# Side-chain changes in a minibinder against flavin-dependent thymidylate synthase

The target was flavin-dependent thymidylate synthase from Candidatus Bathyarchaeota, possibly a single domain of the protein. The site combined helical segments with a loop, and was faced by helices 3 to 5 of an 82-residue minibinder. Every structure and binding outcome described here was computed, not measured.

Target sequence: MRVRLLSYTPLEPLMEALPGTRPRDLLPHMGYVFAVEGVSRACSHQLVRHRVASFSQQSQRYITVKRLGERVVEPPSMAGRREFLDVVKAVQEAYESLIASGVSKEDARFLLPNATETSLLMTMDGGSLLHFLGLRLCYRAQWEIRALAKEALRELRKAQPTLFREAGPYCLQLGYCPEGRFNCGRMKEAWEEYRAEP

Starting binder: QSSREIEEKLRDYFTQILAKVFGISPEEARKKVDKQKPIADAMFFMSNVMGDPNISPADVDYIQSVMQSPEFQDLFEAWRYQ

A model of the two together, with the target as the first chain:
């Protein structure tokens, strides 16, 4: 998986337009564009549910997936298991055979599993981005979308460290878990993982 | 506000919460809060209280109502960005 911050709104022009405004209050006026590569189709389906964001996804309609066994996301719980590996190999052989026999790429893609890698662009404003990070950095979030959110946070902190120093899961953003009695019990561990250095 | 003043106000909120939830004196509650020497540890303690199966849903709602209040969130934000 690779996440790259392609573009972001510079802070300085906004601060010049509204002197004395806290930088973090300007986040709703700032846009962020990410390239997301090597995520599963399963992850992309969960990700596009963030309706305040804009997405453009790579089309499988016109692109041949080559060497499918090298282009799947393997869940940690299924790593090295023959049930997974044997199915991926069988799908690869069938997909390649159908293409070679003249079946269209548009039809042959029906064989591609939810584990198949995909790429997409993701665009959010800074307020929506904090909400996305709040939900998806939580230890209760699904492991793949949490990994995506972690890479996004690293990129944001490199680009605009003062704006994203206190970004993180909602327990870090709010100082308490919004899940209340259903909290994960790992708030201290989450703070130790996600809090930026001073 | 000084960093010390912000932390004292946060500890006052935690003291009031613990006194109500556990039915103990403010002095006893403050001793529990002050055992959490970094203010972050006091916040972790409050999260553990909310997750305790012996704490009523009404007490969890009370804790959340205090901690989500604008007054508390302003103090937390001031502490976080110091």
């Amino acid at each position: 998986m690779r996440v790259r911050l392609l573009s972001y709104t510079p802070l300085e022009p906004l601060m010049e337009a509204l002197p004395g405004t806290r930088p973090r209050d300007l986040l709703p006026h700032m846009g962020y564009v990410f390239a997301v590569e090597g995520v599963s189709r399963a992850c992309s389906h969960q990700l596009v549910r963030h309706r305040v964001a804009s997405f453009s996804q790579q089309s499988q309609r016109y692109i041949t997936v080559k060497r499918l066994g090298e282009r799947v996301v393997e869940p940690p719980s299924m790593a090295g298991r023959r049930e997974f590996l044997d199915v991926v190999k069988a799908v690869q052989e069938a997909y390649e055979s159908l293409i070679a026999s003249g079946v269209s790429k548009e039809d042959a893609r029906f064989l591609l599993p939810n584990a198949t890698e995909t790429s997409l662009l993701m665009t959010m404003d800074g307020g929506s981005l904090l909400h996305f990070l709040g939900l998806r950095l939580c230890y209760r979030a699904q492991w793949e979308i949490r990994a995506l959110a972690k890479e996004a946070l690293r990129e944001l902190r490199k680009a605009q460290p003062t704006l994203f120093r206190e970004a993180g899961p909602y327990c870090l953003q709010l100082g308490y878990c919004p899940e209340g009695r259903f909290n994960c019990g790992r708030m201290k561990e989450a703070w130790e993982e996600y809090r930026a250095e001073p | 506000q000084s960093s010390r003043e912000i932390e004292e106000k946060l500890r006052d909120y935690f003291t009031q919460i613990l006194a109500k939830v556990f039915g103990i004196s403010p002095e006893e509650a403050r001793k529990k809060v002050d055992k959490q020497k970094p203010i972050a540890d006091a916040m972790f303690f409050m999260s553990n209280v909310m997750g305790d199966p012996n704490i009523s849903p009404a007490d969890v709602d009370y804790i959340q109502s205090v901690m989500q209040s604008p007054e508390f969130q302003d103090l937390f934000e001031a502490w976080r960005y110091q």

On the target, the site comprised Arg22, Arg24 and residues between Glu166 and Arg195. Residues numbered 40 to 82 below belong to the binder. Each round was compared with the working design, the best one up to that point.

## Helices 3 and 5 and the surface around Trp191

Round 1, G51E/F76Y/Q82I, was predicted to bind far more weakly, with no reliable pose. The binder's Phe76 had lain against target Leu174, Gly175 and Trp191, whereas Gly51 only grazed the target loop and Gln82 made no lasting contact. A hydroxyl at 76 or a charged side chain at 51 may have fitted poorly, but the effects could not be separated.

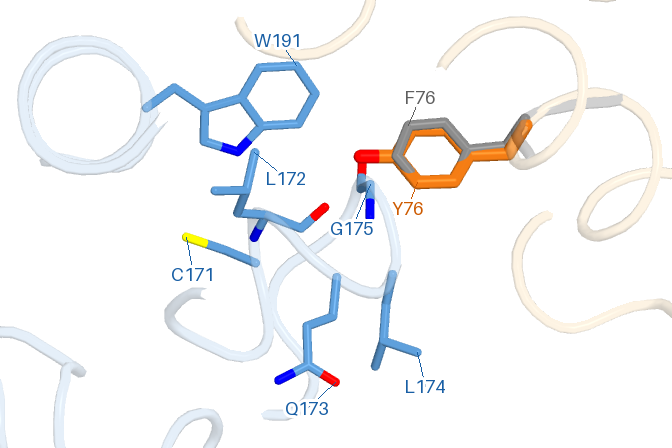
F76Y, overlaid on the earlier pose near target Leu174, Gly175 and Trp191, with the old side chain gray, the new one orange and target residues blue. Each close-up shows one of several predicted models, with close polar atoms joined by dashes; the description keeps to bonds found in a majority of the models.

In round 2, F44M/M67Q was predicted to be strongly deleterious, and the binder could not be placed with confidence. Phe44 had packed against target Met187, Lys188 and Trp191, and Met67 against Tyr176. Flexible methionine may be a poor substitute for a flat ring, although the more polar Gln67 could also have contributed.

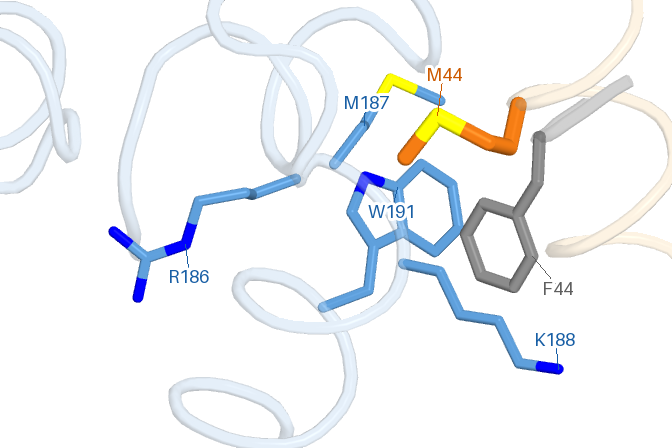
F44M beside target Met187, Lys188 and Trp191.

M50V/F76I/Q82L, in round 3, was predicted to bind much more weakly and gave no dependable complex. Met50 had reached target Tyr176, which the shorter valine might not. Isoleucine kept position 76 hydrophobic but lacked the ring, and both β-branched residues are less suited to helices.

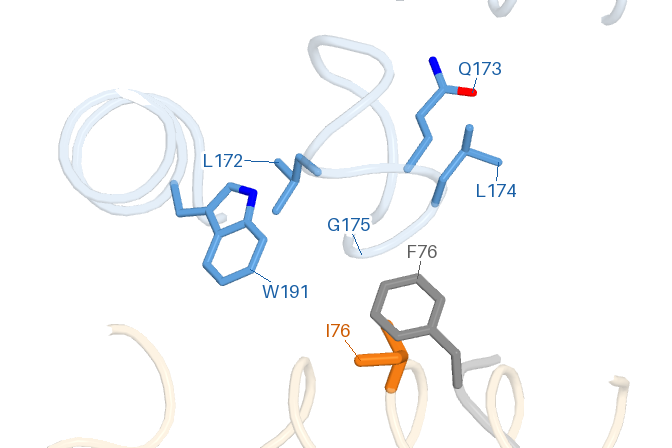
F76I beside target Leu174, Gly175 and Trp191.

Round 4 introduced F76M/Q82N, which was predicted to be highly deleterious and left the pose uncertain. Because Gln82 had no stable contact to lose, the likelier cause was removal of the Phe76 ring from target Leu174, Gly175 and Trp191.

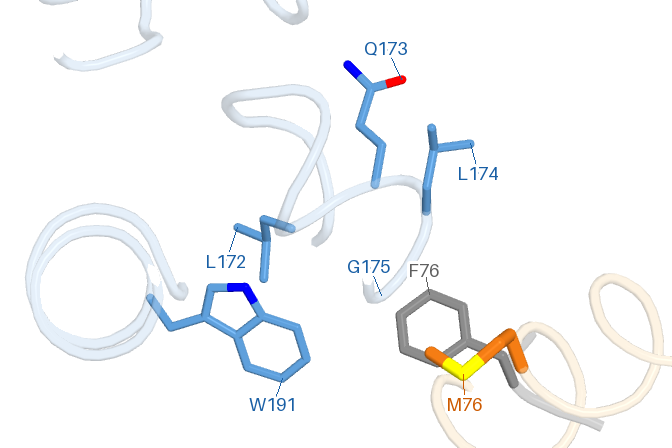
F76M near target Leu174, Gly175 and Trp191.

For F44W/Q64K/R80N in round 5, much weaker binding was predicted, without a credible pose. Gln64 had hydrogen-bonded to the target backbone at Cys177 and Pro178, and Arg80 at Leu172 and Gln173. Lysine changes the bonding geometry, asparagine has little of arginine's reach, and tryptophan may have crowded the space Phe44 filled. The starting sequence remained the working design.

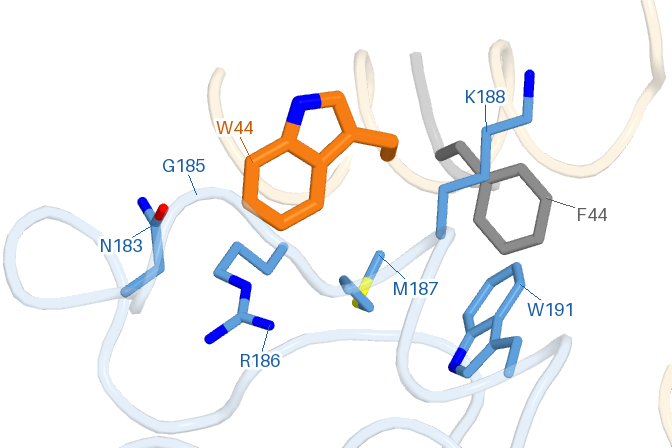
F44W beside target Met187, Lys188 and Trp191.

## The Tyr176–Arg181 loop and the edges of the site

Round 6, P57D/W79Y, was predicted to bind more tightly and became the working design. Pro57 had simply rested against target Arg181, whereas Asp57 formed a salt bridge with it. The backbones of binder Asp52, Ile55 and Ser56 also gained hydrogen bonds to that arginine. Tyr79 preserved the packing on target Trp191. The new polar network plausibly explained the gain, though neither mutation was tested alone.

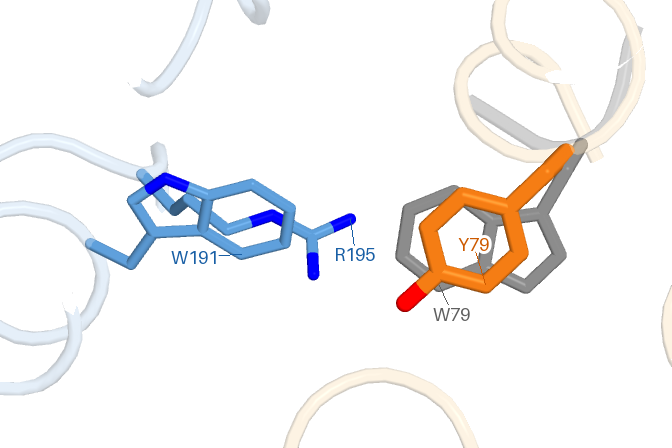
W79Y beside target Trp191 and Arg195.

In round 7, M50Q/Q68A was predicted to be beneficial and was carried forward. Met50 had packed against target Tyr176 and Gly180. Gln50 kept the Gly180 contact and hydrogen-bonded to the Cys177 backbone, as binder Ser47 now did too. Ala68 gave up most of its predecessor's contact with Tyr176, Ser47 lost a backbone hydrogen bond to target Asn183, and Gln64 exchanged its bond to Pro178 for packing. An amide of about methionine's length seemed to suit the loop's exposed backbone.

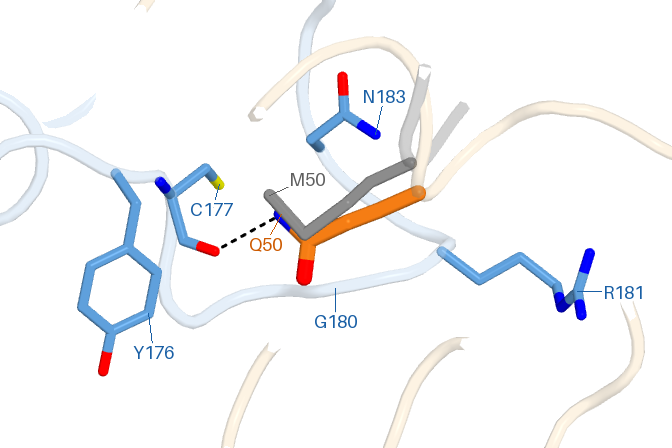
M50Q beside target Tyr176, Cys177 and Gly180.

G51P/R80Q/Y81W, in round 8, was predicted to bind far more weakly, and no convincing arrangement emerged. Arg80 had hydrogen-bonded to the target backbone at Glu166, Leu172 and Gln173, which a shorter, neutral glutamine might not span. Proline could also have distorted the end of helix 3, and tryptophan enlarged a ring already packed against target Arg24 and Glu166.

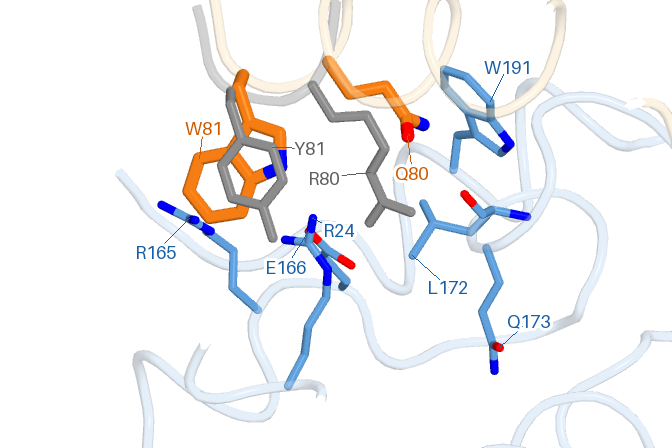
R80Q and Y81W, overlaid on the earlier pose near target Arg24, Glu166, Leu172 and Gln173.

Round 9 brought A40E/M67N/Q73V, which was predicted to bind more tightly and became the working design. Glu40 still packed on target Trp191, as alanine had, and added a salt bridge with Arg195. Asn67 kept the contact with Tyr176, while Val73 lost glutamine's hydrogen bond to the Leu174 backbone. Binder Phe72 settled against Gly175 and Tyr176, and Tyr79 packed on Trp191. The Ser47 bond to Cys177 disappeared, as did packing of Gln64 on Tyr176 and of Glu77 on Arg24. The new charge pair and aromatic packing may together have outweighed these losses.

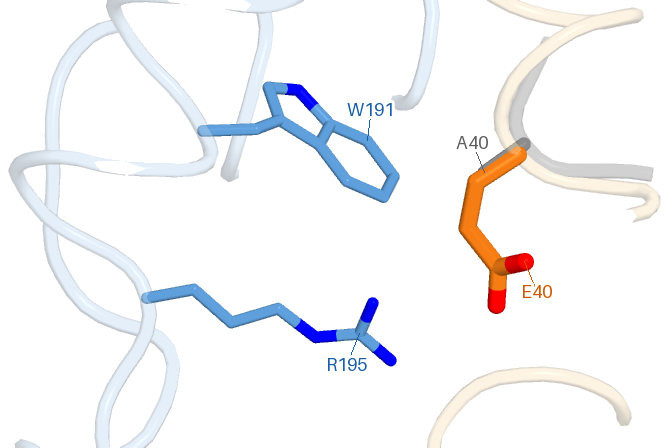
A40E beside target Trp191 and Arg195.

In round 10, D52W/F76L was predicted to be strongly deleterious, leaving the binder's position unresolved. Asp52 had bound target Arg181 through its backbone, so tryptophan might have interfered by reshaping the binder's loop. Leucine, like isoleucine and methionine earlier, offered no flat face to target Gly175 and Trp191.

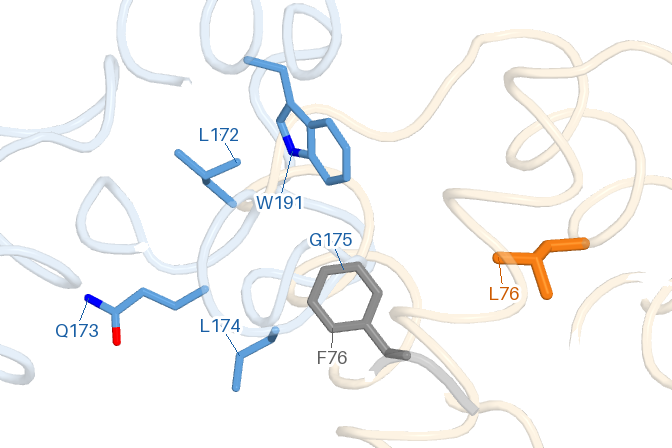
F76L, overlaid on the earlier pose near target Leu174, Gly175 and Trp191.

## Helix 5 and the flanking charged contacts

The charge exchange E77R/R80E in round 11 was predicted to bind much more weakly and yielded no trustworthy pose. Glu77 had formed salt bridges with target Arg22 and Arg24, and Arg80 with Glu166. The exchange preserved net charge but probably set like charges against each other at both positions.

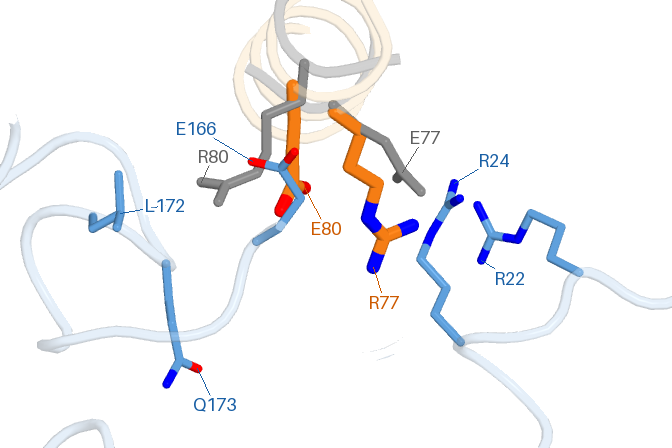
E77R and R80E, overlaid on the earlier pose near target Arg22, Arg24 and Glu166.

Round 12, F76T/R80K, was also predicted to bind far more weakly. Thr76 only brushed target Leu174 and no longer reached Gly175 or Trp191. Binder Phe72 lost its contacts with Gly175 and Tyr176, although Met43 gained one with Gly175. Lys80 hydrogen-bonded to the backbone of Glu166 and Gln173, but lacked arginine's salt bridge and its bond to Leu172. Positive charge alone apparently did not reproduce the guanidinium group's contacts.

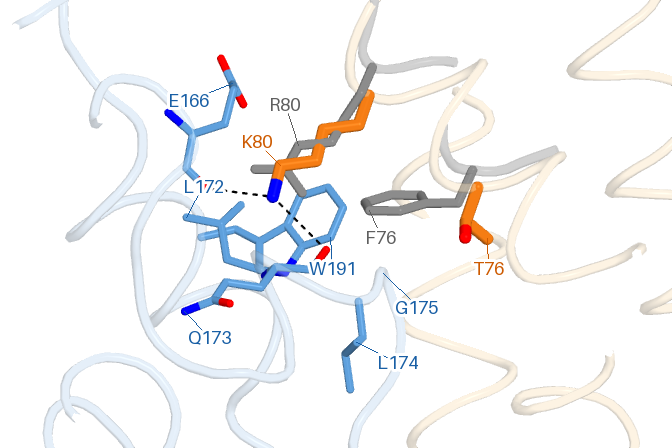
F76T and R80K near target Glu166, Leu172, Gln173, Gly175 and Trp191.

E40P/F76Y, in round 13, was predicted to bind more weakly. Tyr76 kept phenylalanine's contacts, added packing on target Gln173 and hydrogen-bonded to the Leu172 backbone. Pro40 still touched Trp191 but could not pair with Arg195. Also lost were the salt bridge from binder Asp41 to target Lys188 and the packing of Phe72 on Tyr176 and Tyr79 on Trp191. Proline within helix 3 may therefore have been the main cost. Tyrosine could be accommodated at 76 here, which suggested that the round 1 result also depended on the accompanying mutations or the earlier sequence.

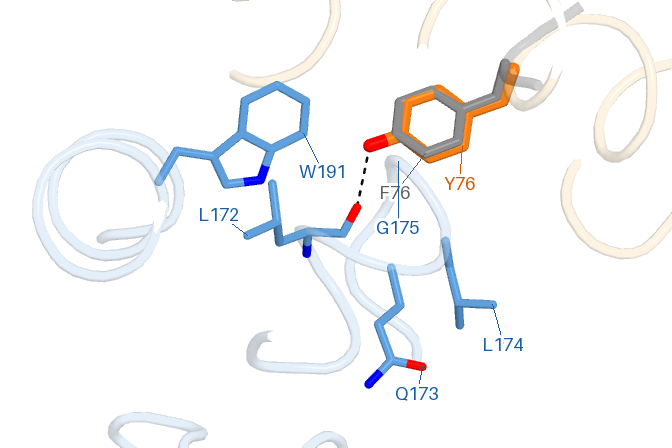
F76Y beside target Leu172, Gln173, Leu174, Gly175 and Trp191.

In round 14, D57P/F76W was predicted to be highly deleterious, with no well-defined complex. Restoring proline removed the acid that paired with target Arg181. The starting design had docked with Pro57, however, so the bulkier ring at 76 probably contributed by crowding Leu174, Gly175 and Trp191.

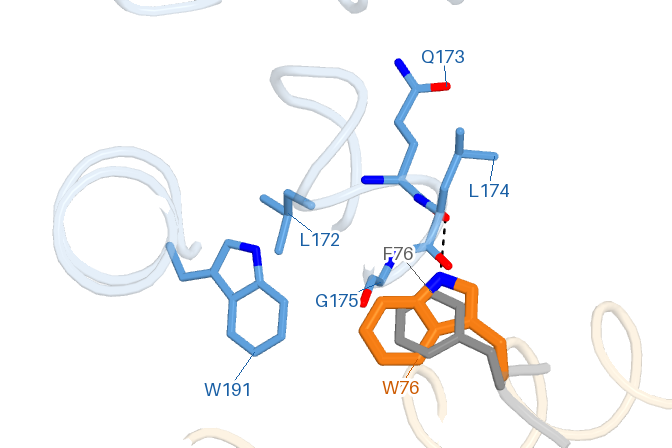
F76W near target Leu174, Gly175 and Trp191.

For D52Y/N67E in round 15, far weaker binding was predicted, and the pose was again unreliable. Asp52 had contacted target Arg181 through its backbone, and Asn67 had packed against Tyr176. An altered binder loop or a charge against that ring was conceivable, but these contacts did not clearly explain so large an effect.

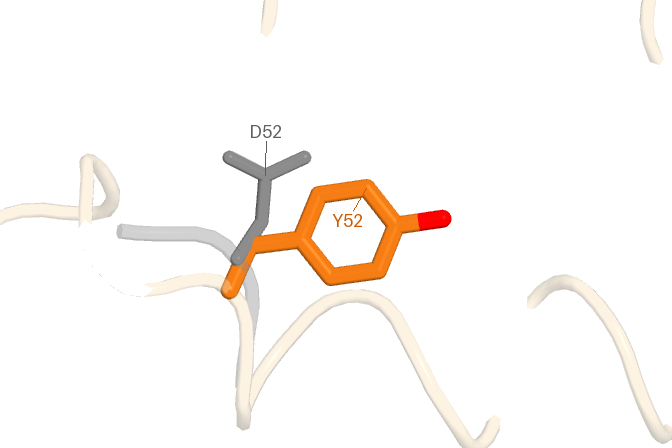
D52Y, overlaid on the earlier pose, with no target residue close enough to be drawn.

## The complete interface

The best design was that of round 9, carrying A40E/M50Q/P57D/M67N/Q68A/Q73V/W79Y. It was predicted to bind far more tightly than the starting design, with a confidently modelled interface.

Final binder: QSSREIEEKLRDYFTQILAKVFGISPEEARKKVDKQKPIEDAMFFMSNVQGDPNISDADVDYIQSVNASPEFVDLFEAYRYQ

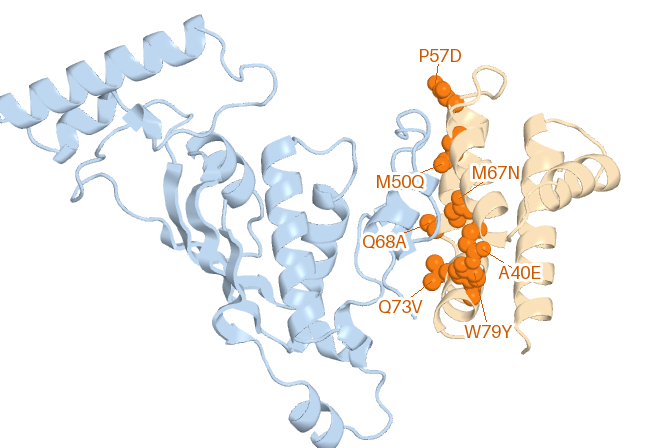
The final complex, with the target pale blue, the binder pale orange and side chains that differ from the start as orange spheres.

The predictions favored a hydrophobic, largely aromatic center. Binder Phe44 and Phe76, supported by Met43 and Tyr79, surrounded target Trp191, while Phe72 covered Gly175 and Tyr176. Along the target loop they favored amides: Gln50 and Gln64 for the Cys177 backbone, and Asn67 against Tyr176.

At the edges, the predictions favored complementary charges. Binder Glu40 paired with target Arg195, Asp41 with Lys188, Asp57 with Arg181, and Glu77 with Arg22 and Arg24. Arg80 supplied a long, positive side chain for Glu166 and the Leu172–Gln173 backbone, with Tyr81 packed alongside.

They disfavored non-aromatic or oversized residues at 44 and 76, replacement of Arg80, reversed charges on helix 5, proline in helix 3 and large rings at 52. Because every round combined mutations, these preferences for individual positions remain inferences.